The target is a cupin domain-containing protein from Actinomycetes: MSIPPEAAAHDLAPHPEGGWYRRTWTSPVVVDTPRGARPSATAILYLLDGVSARHRVASAEVWLWHSGSPVELTVDDVPVVLDAARPQQVVGAGVWQSARLLGPEPALVSCVVSPGFDFADFEMA

The starting design is a 65-residue minibinder: GLTPAEQTALDDRPMLKWLARFIKKLQRELPYAPSPRATQQKIDFLQRVYAFFHKQLMAFIKANQ

Folding the sequences together gives this model.
């Protein structure tokens, strides 16, 4: 598995959906959810170097674009483009999403999930 | 608190469990998949992700013997 230089620079690991990530924050505040206790939020740094495969999470997620090529984020079959002019997009809880890179340079983003991310809440198509 | 290596090993176990279940699901579905080649490509990719994290976990365990 070939790790892009930008992923290595940020100490990122492969994500099952595609791309490269690292958990950067787990809120110390815990909330109860129908699926069990979760941190109130979690954040990752995420490098997209191709495709983020179709997936959904039981919690809401915010994409925050930082640099690189624009990202086409598809939310419930509706595409939006993330870039310097439009850097943020919310994906509602349980909503299917996918993403692809719209240029040659990897895109660096953050993803914040609230209530916090747990793989028990994660589904791929 | 945990060292970065210890935190990584702890964080990896829920993903390894998820990967194992999802890979098995895809393998069971493969004979009936609308695109067996695409499904096999997903399996191959996910197995590489599993191997990456499994290697990290085994290195952590060995370092603590």
């Amino acid at each position: 598995m070939s790790i892009p230089p930008e992923a290595a620079a940020h100490d990122l690991a492969p994500h099952p959906e595609g791309g490269w990530y690292r958990r950067t924050w787990t809120s110390p505040v815990v909330v109860d959810t129908p699926r069990g206790a979760r941190p109130s939020a979690t954040a990752i740094l995420y490098l997209l170097d191709g495709v983020s495969a179709r997936h959904r999470v039981a919690s809401a997620e915010v994409w925050l674009w930082h640099s690189g090529s624009p990202v086409e984020l598809t939310v419930d079959d509706v595409p939006v483009v993330l870039d310097a002019a439009r850097p943020q997009q919310v994906v509602g809880a349980g909503v299917w999403q996918s993403a692809r890179l719209l240029g040659p340079e990897p895109a660096l983003v953050s993803c914040v999930v609230s209530p916090g991310f747990d793989f028990a809440d994660f589904e791929m198509a | 608190g945990l060292t970065p290596a210890e935190q990584t090993a702890l964080d990896d176990r829920p993903m390894l469990k998820w990967l194992a279940r999802f890979i098995k699901k895809l393998q069971r579905e493969l004979p009936y998949a609308p695109s067996p080649r695409a499904t096999q490509q997903k399996i191959d990719f996910l197995q590489r992700v599993y191997a990456f994290f499994h290697k990290q976990l085994m290195a952590f365990i060995k370092a603590n013997q």

The site centres on the target's Ala13 to Pro16, together with Tyr21 and the C-terminal residues Phe119, Phe122, Met124 and Ala125. It offers mostly nonpolar side chains and exposed backbone. The binder's helix 1 meets it with Met15, Trp18, Leu19 and Phe22, and helix 2 with Lys42, Phe45, Leu46, Val49, Phe52 and Phe53. Every structure and outcome here comes from prediction, and nothing was measured. Each variant is compared with the baseline, the best design up to that point.

The first variant, V49R, replaces a helix 2 valine that rests against target Pro14. It ranks far worse than the start. The arginine keeps that contact and hydrogen-bonds to the backbone of target His15, but binder Phe45 loses target Pro16 and binder Phe52 loses target Ala13. The long, charged side chain probably costs more in neighbouring packing than its hydrogen bond returns.

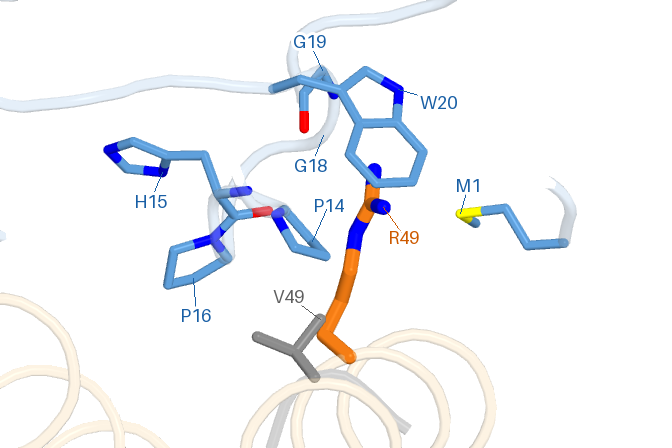
V49R, with the old side chain in gray, the new one in orange, and target residues including Pro14, His15 and Pro16 in blue. Only one of the repeated predictions is pictured each time, with dashes for its possible hydrogen bonds; some don't hold up in repeat predictions, and the text doesn't count them.

On helix 1, F22L exchanges a ring lying against target Met124 for a smaller aliphatic group. The design ranks lower. Leucine only grazes Met124, and binder Met15 loses target Pro16 and Tyr21, although binder Phe45 gains target Met1. The ring's reach may help keep helix 1 seated.

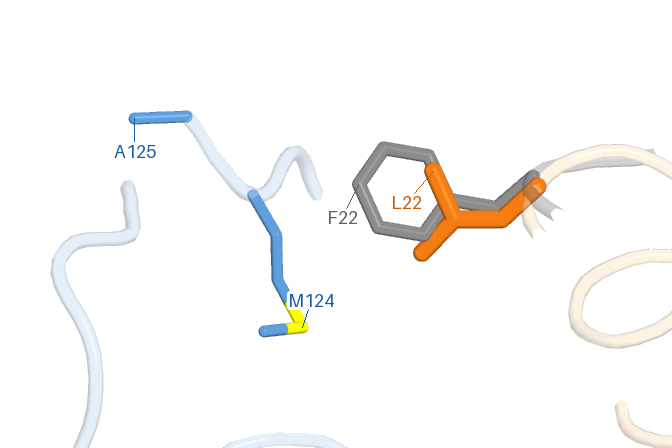
F22L beside target Met124 and Ala125.

F45Y adds a hydroxyl to the helix 2 ring that contacts target Pro16. This variant ranks better and becomes the baseline. Tyr45 retains Pro16, also touches target Met1 and Gly18, and hydrogen-bonds to the backbone of target His15. Tyrosine seems to suit this spot because it preserves the ring against the proline while giving the nearby backbone a polar partner.

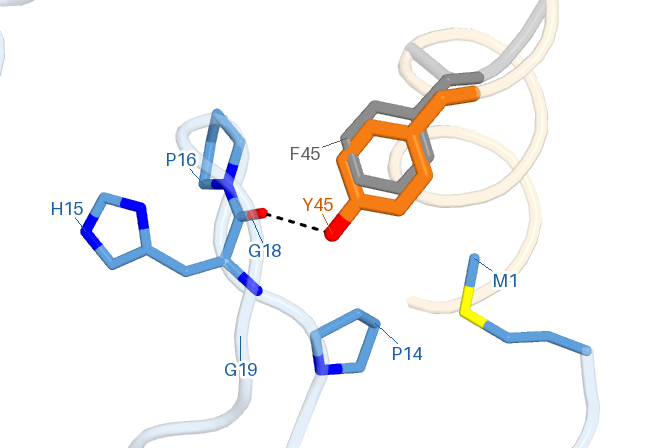
F45Y with target Met1, His15, Pro16 and Gly18.

Y45N puts a short amide in place of that tyrosine, with its packing and its bond to target His15. The result ranks far lower. The binder shifts, and Asn45 instead touches target Glu123 and bonds to the backbone of Phe122 and Met124, while binder Met15 loses target Tyr21. Hydrogen bonding alone apparently cannot hold the original arrangement.

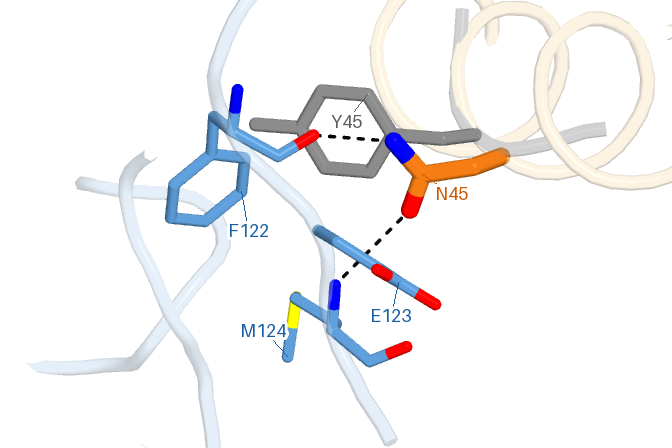
Y45N near target Phe122, Glu123 and Met124, with the old binder overlaid on the new pose.

Y45M gives the same position a flexible, nonpolar chain where tyrosine spans target Met1, Pro16 and Gly18. It too ranks far worse. The methionine only brushes Met1 and Pro16 and makes no backbone bond, which suggests that hydrophobicity is a poor substitute for the ring's shape and hydroxyl.

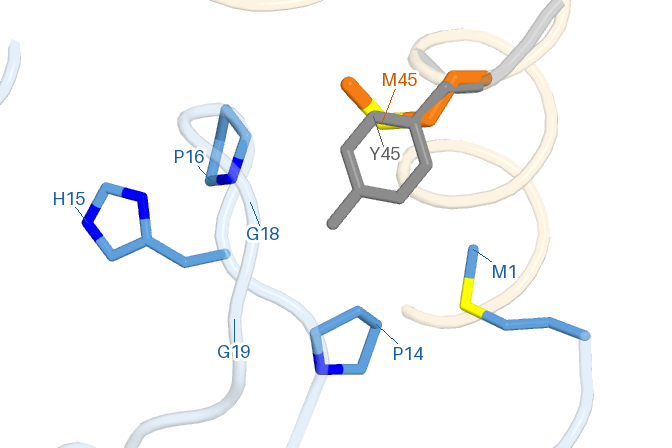
Y45M among target Met1, His15, Pro16 and Gly18.

Lys42 on helix 2 hydrogen-bonds to the backbone of Ala125, the target's last residue, and K42Y swaps it for an aromatic. The variant ranks far below the baseline. Tyr42 bonds to the backbone of target Pro16 instead, and the binder changes position. Lysine may act as a tether to the end of the target chain, where a positive charge would suit the terminal carboxylate.

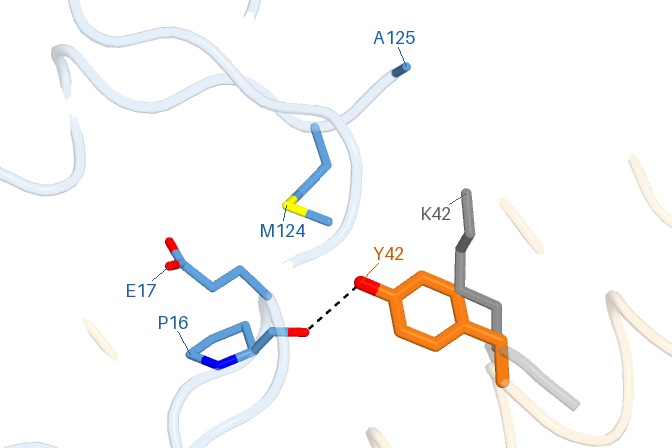
K42Y with target Pro16, Glu17, Met124 and Ala125.

W18S alters the helix 1 tryptophan that contacts target Pro16, Phe119, Phe122 and Met124 and bonds to the Phe122 backbone. This design ranks far worse. Serine makes no lasting contact, and binder Met15 also comes away from target Pro16 and Tyr21. The indole probably serves as an anchor, bridging two segments of the target in a way serine is too small to copy.

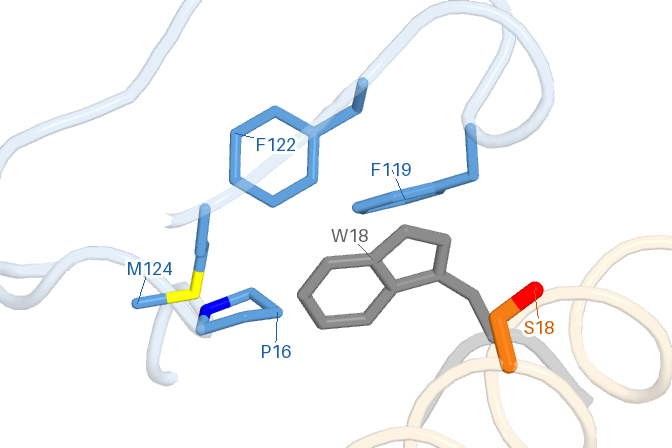
W18S facing target Pro16, Phe119, Phe122 and Met124.

Earlier in helix 1, D12F replaces an aspartate that hydrogen-bonds to target Tyr21 in the baseline. The ranking is about the same, and Asp12 stays. Phenylalanine finds no consistent partner on the target, so the hydrogen bond appears dispensable and the ring seems to add nothing.

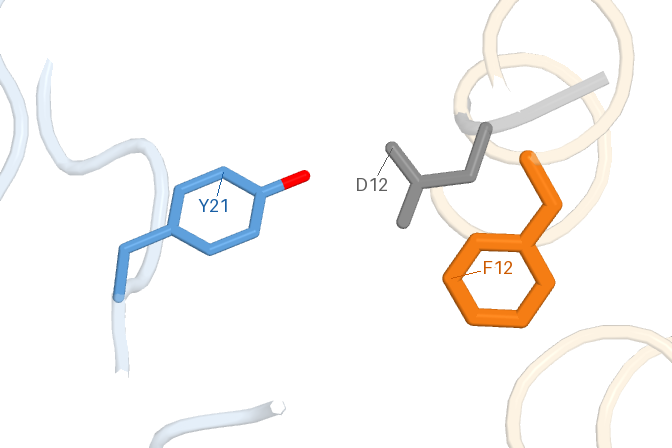
D12F and target Tyr21.

V49L adds one carbon to the binder valine, which now sits against target Pro14, His15 and Pro16. It ranks worse. Leucine keeps these contacts and reaches target Met1, but binder Lys42, Tyr45 and Phe52 lose target Ala125, Gly18 and Ala13, respectively. As with arginine, extra bulk here probably displaces its neighbours along helix 2.

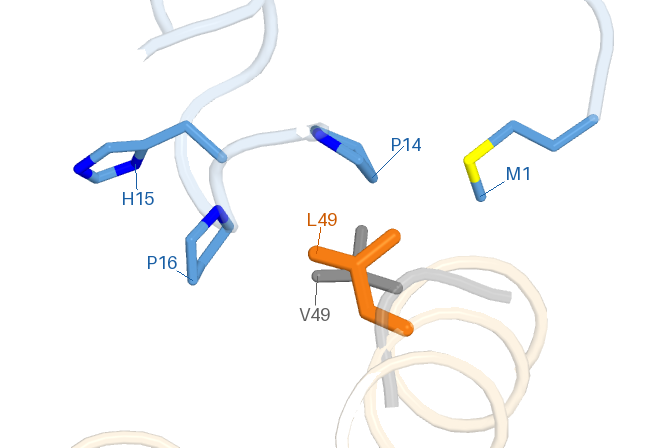
V49L against target Met1, Pro14, His15 and Pro16.

L19K introduces a charge at the helix 1 leucine that touches target Pro16. The variant ranks far lower. The binder can no longer be placed on the target with confidence, so no new contacts can be read. A plausible cause is the cost of burying a charge in the nonpolar cluster around the proline.

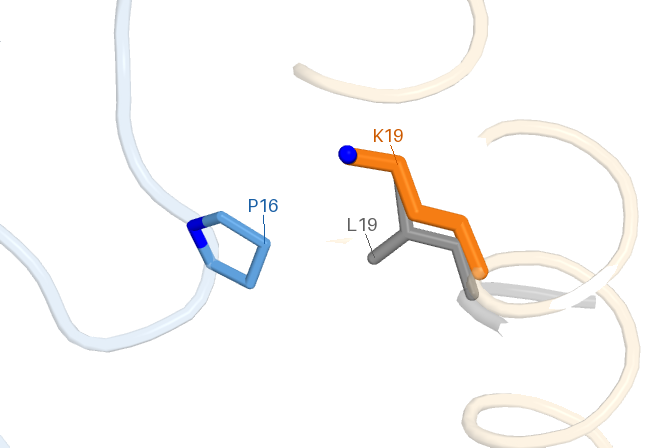
L19K near target Pro16, with the variant overlaid on the baseline pose.

F52W enlarges the helix 2 ring lying over target Ala13 and Pro14. It ranks about level with the baseline and is not carried forward. Tryptophan touches the same residues, suggesting that this position has room for a larger aromatic but little use for it.

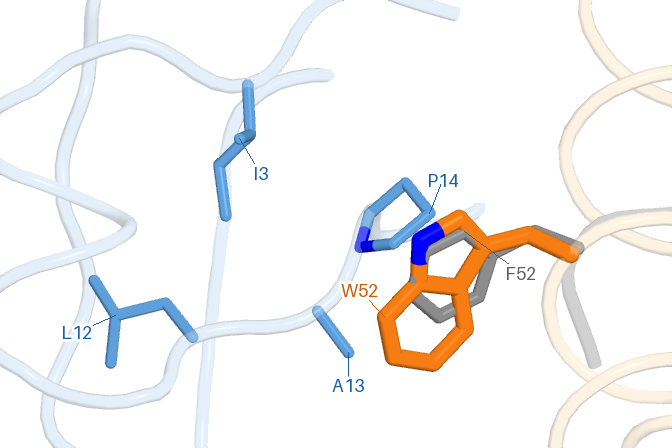
F52W with target Ile3, Leu12, Ala13 and Pro14.

K42I places a branched, nonpolar residue where the binder's lysine bonds to target Ala125. The design ranks far worse, and its placement on the target becomes uncertain. Isoleucine's side chain is shorter and cannot donate a hydrogen bond, so loss of the tether is a likely explanation.

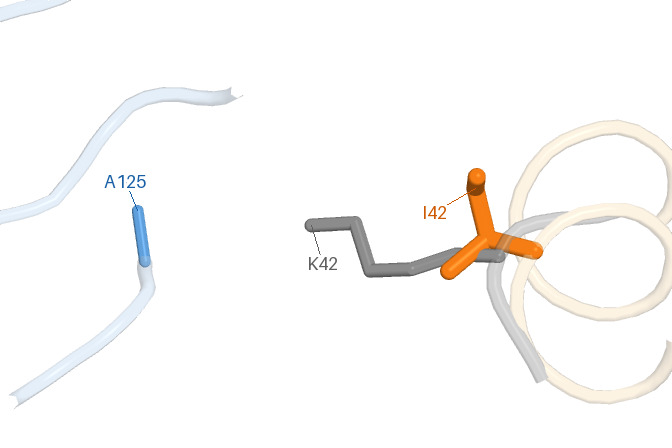
K42I near target Ala125, with the variant overlaid on the baseline pose.

K42M keeps much of lysine's length and flexibility but lacks the amine that meets target Ala125. It also ranks far lower. The binder moves, and Met42 has no stable contact with the target. Taken together, the substitutions at this position suggest that the charged tip matters and a long chain is not enough.

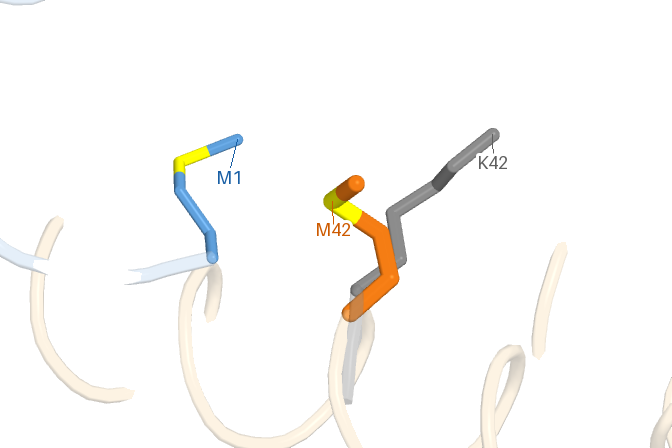
K42M and target Met1, with the old binder overlaid on the new pose.

Y45Q substitutes a longer amide than asparagine for the tyrosine that covers target Met1, Pro16 and Gly18 and bonds to His15. This variant ranks far worse. Glutamine makes only glancing contact with target Pro16, Glu17 and Gly18. Polar and nonpolar replacements without a ring fare alike, pointing to the aromatic face as the main requirement.

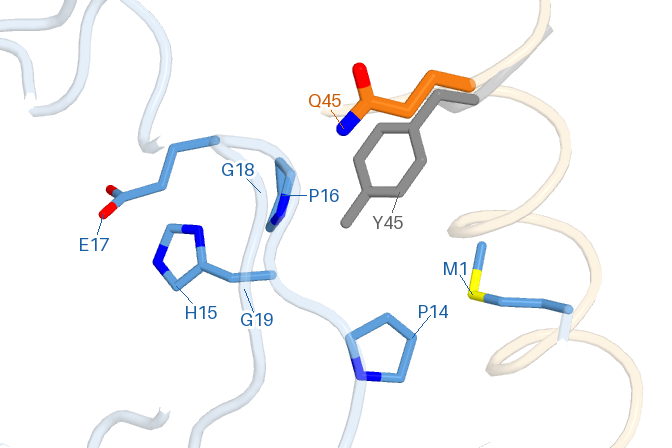
Y45Q beside target His15, Pro16, Glu17 and Gly18.

V49M puts an unbranched chain in place of the valine on target Pro14, His15 and Pro16. It ranks far below the baseline. Methionine holds those contacts and adds target Met1, yet binder Tyr45 loses both its bond to target His15 and its packing against Pro16, and binder Lys42 loses target Ala125. Each larger residue tried here seems to gain local contact at its neighbours' expense.

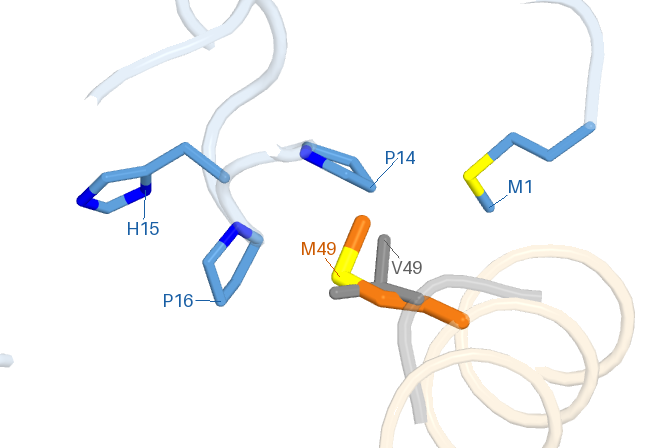
V49M against target Met1, Pro14, His15 and Pro16.

Further along helix 2, F53M replaces a ring that contacts target Ala13 and Pro14. The ranking is essentially unchanged, and the baseline stands. Methionine touches only Ala13, so the ring's packing against Pro14 appears to contribute little.

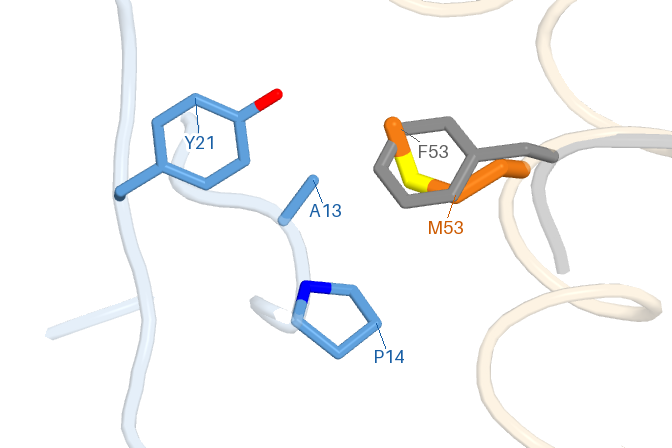
F53M with target Ala13, Pro14 and Tyr21.

P14A changes the binder's own Pro14, a helix 1 residue that just grazes target Phe119. The variant ranks higher, and the substitution joins F45Y in the baseline. Alanine makes no persistent target contact, so the contacts do not explain the gain. It may favor the local helix by restoring the backbone NH that proline lacks.

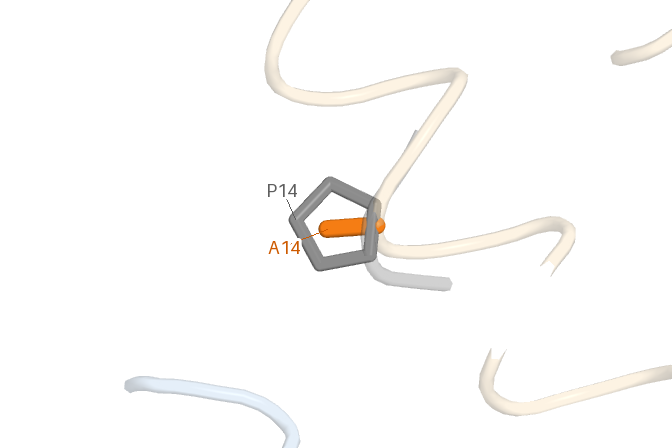
P14A in the binder, with no target residue close enough to be drawn.

F53H puts a polar ring where the binder's phenylalanine rests on target Ala13 and Pro14. It ranks better and is carried forward. His53 hydrogen-bonds to the backbone of target Pro14. Elsewhere, binder Val49 gains contact with target His15, and target Arg23 packs against binder Gln7 and forms a salt bridge with binder Asp11. Trading dispensable packing for a directional bond may adjust how both helices sit, though the contribution of each new contact cannot be separated.

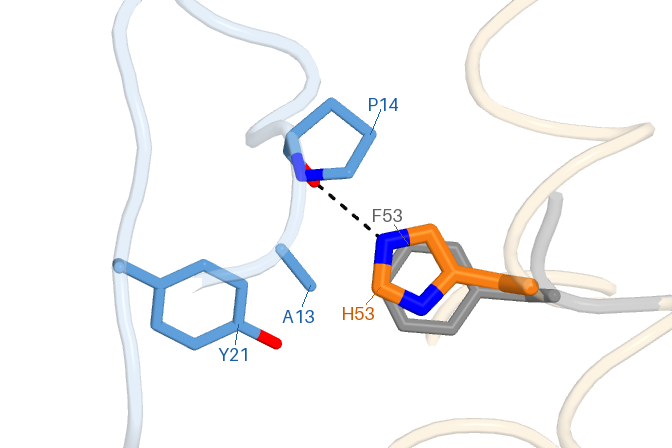
F53H with target Ala13, Pro14 and Tyr21.

The best design overall is P14A+F45Y+F53H, which ranks far better than the start and has a confidently predicted interface: GLTPAEQTALDDRAMLKWLARFIKKLQRELPYAPSPRATQQKIDYLQRVYAFHHKQLMAFIKANQ

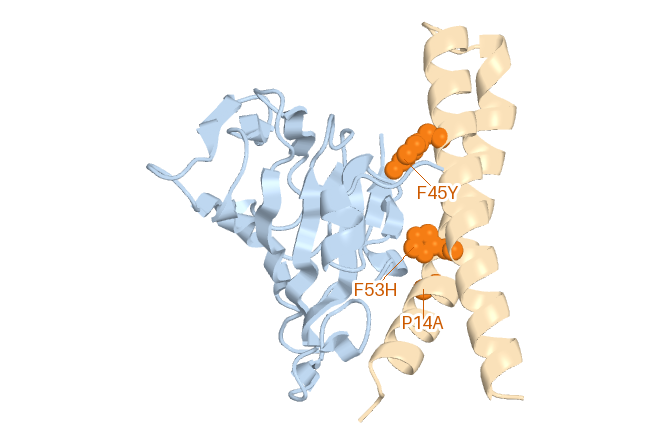
The whole final complex, with the target in pale blue, the binder in pale orange, and side chains that differ from the start as orange spheres.

The predictions favor a binder that surrounds target Pro16 with nonpolar side chains and hydrogen-bonds to the exposed backbone nearby. On helix 1, that means the large indole of Trp18, a nonpolar Leu19, and the ring of Phe22 reaching target Met124. Binder Met15 and Leu46 also line this cluster, though neither is varied. On helix 2, the preferred residues are Lys42, Tyr45 and His53, which bond to the target backbone at Ala125, His15 and Pro14, respectively, with a compact Val49 among them. Binder position 52 accepts phenylalanine or tryptophan, position 12 tolerates losing its hydrogen bond, and position 14 does better with alanine than proline.

The changes to avoid in the binder are a smaller side chain at 18 or 22, a positive charge at 19, loss of the amine at 42, loss of the ring at 45, and added bulk at 49. Against this target, the predictions favor a new contact when it leaves the surrounding packing and backbone bonds intact.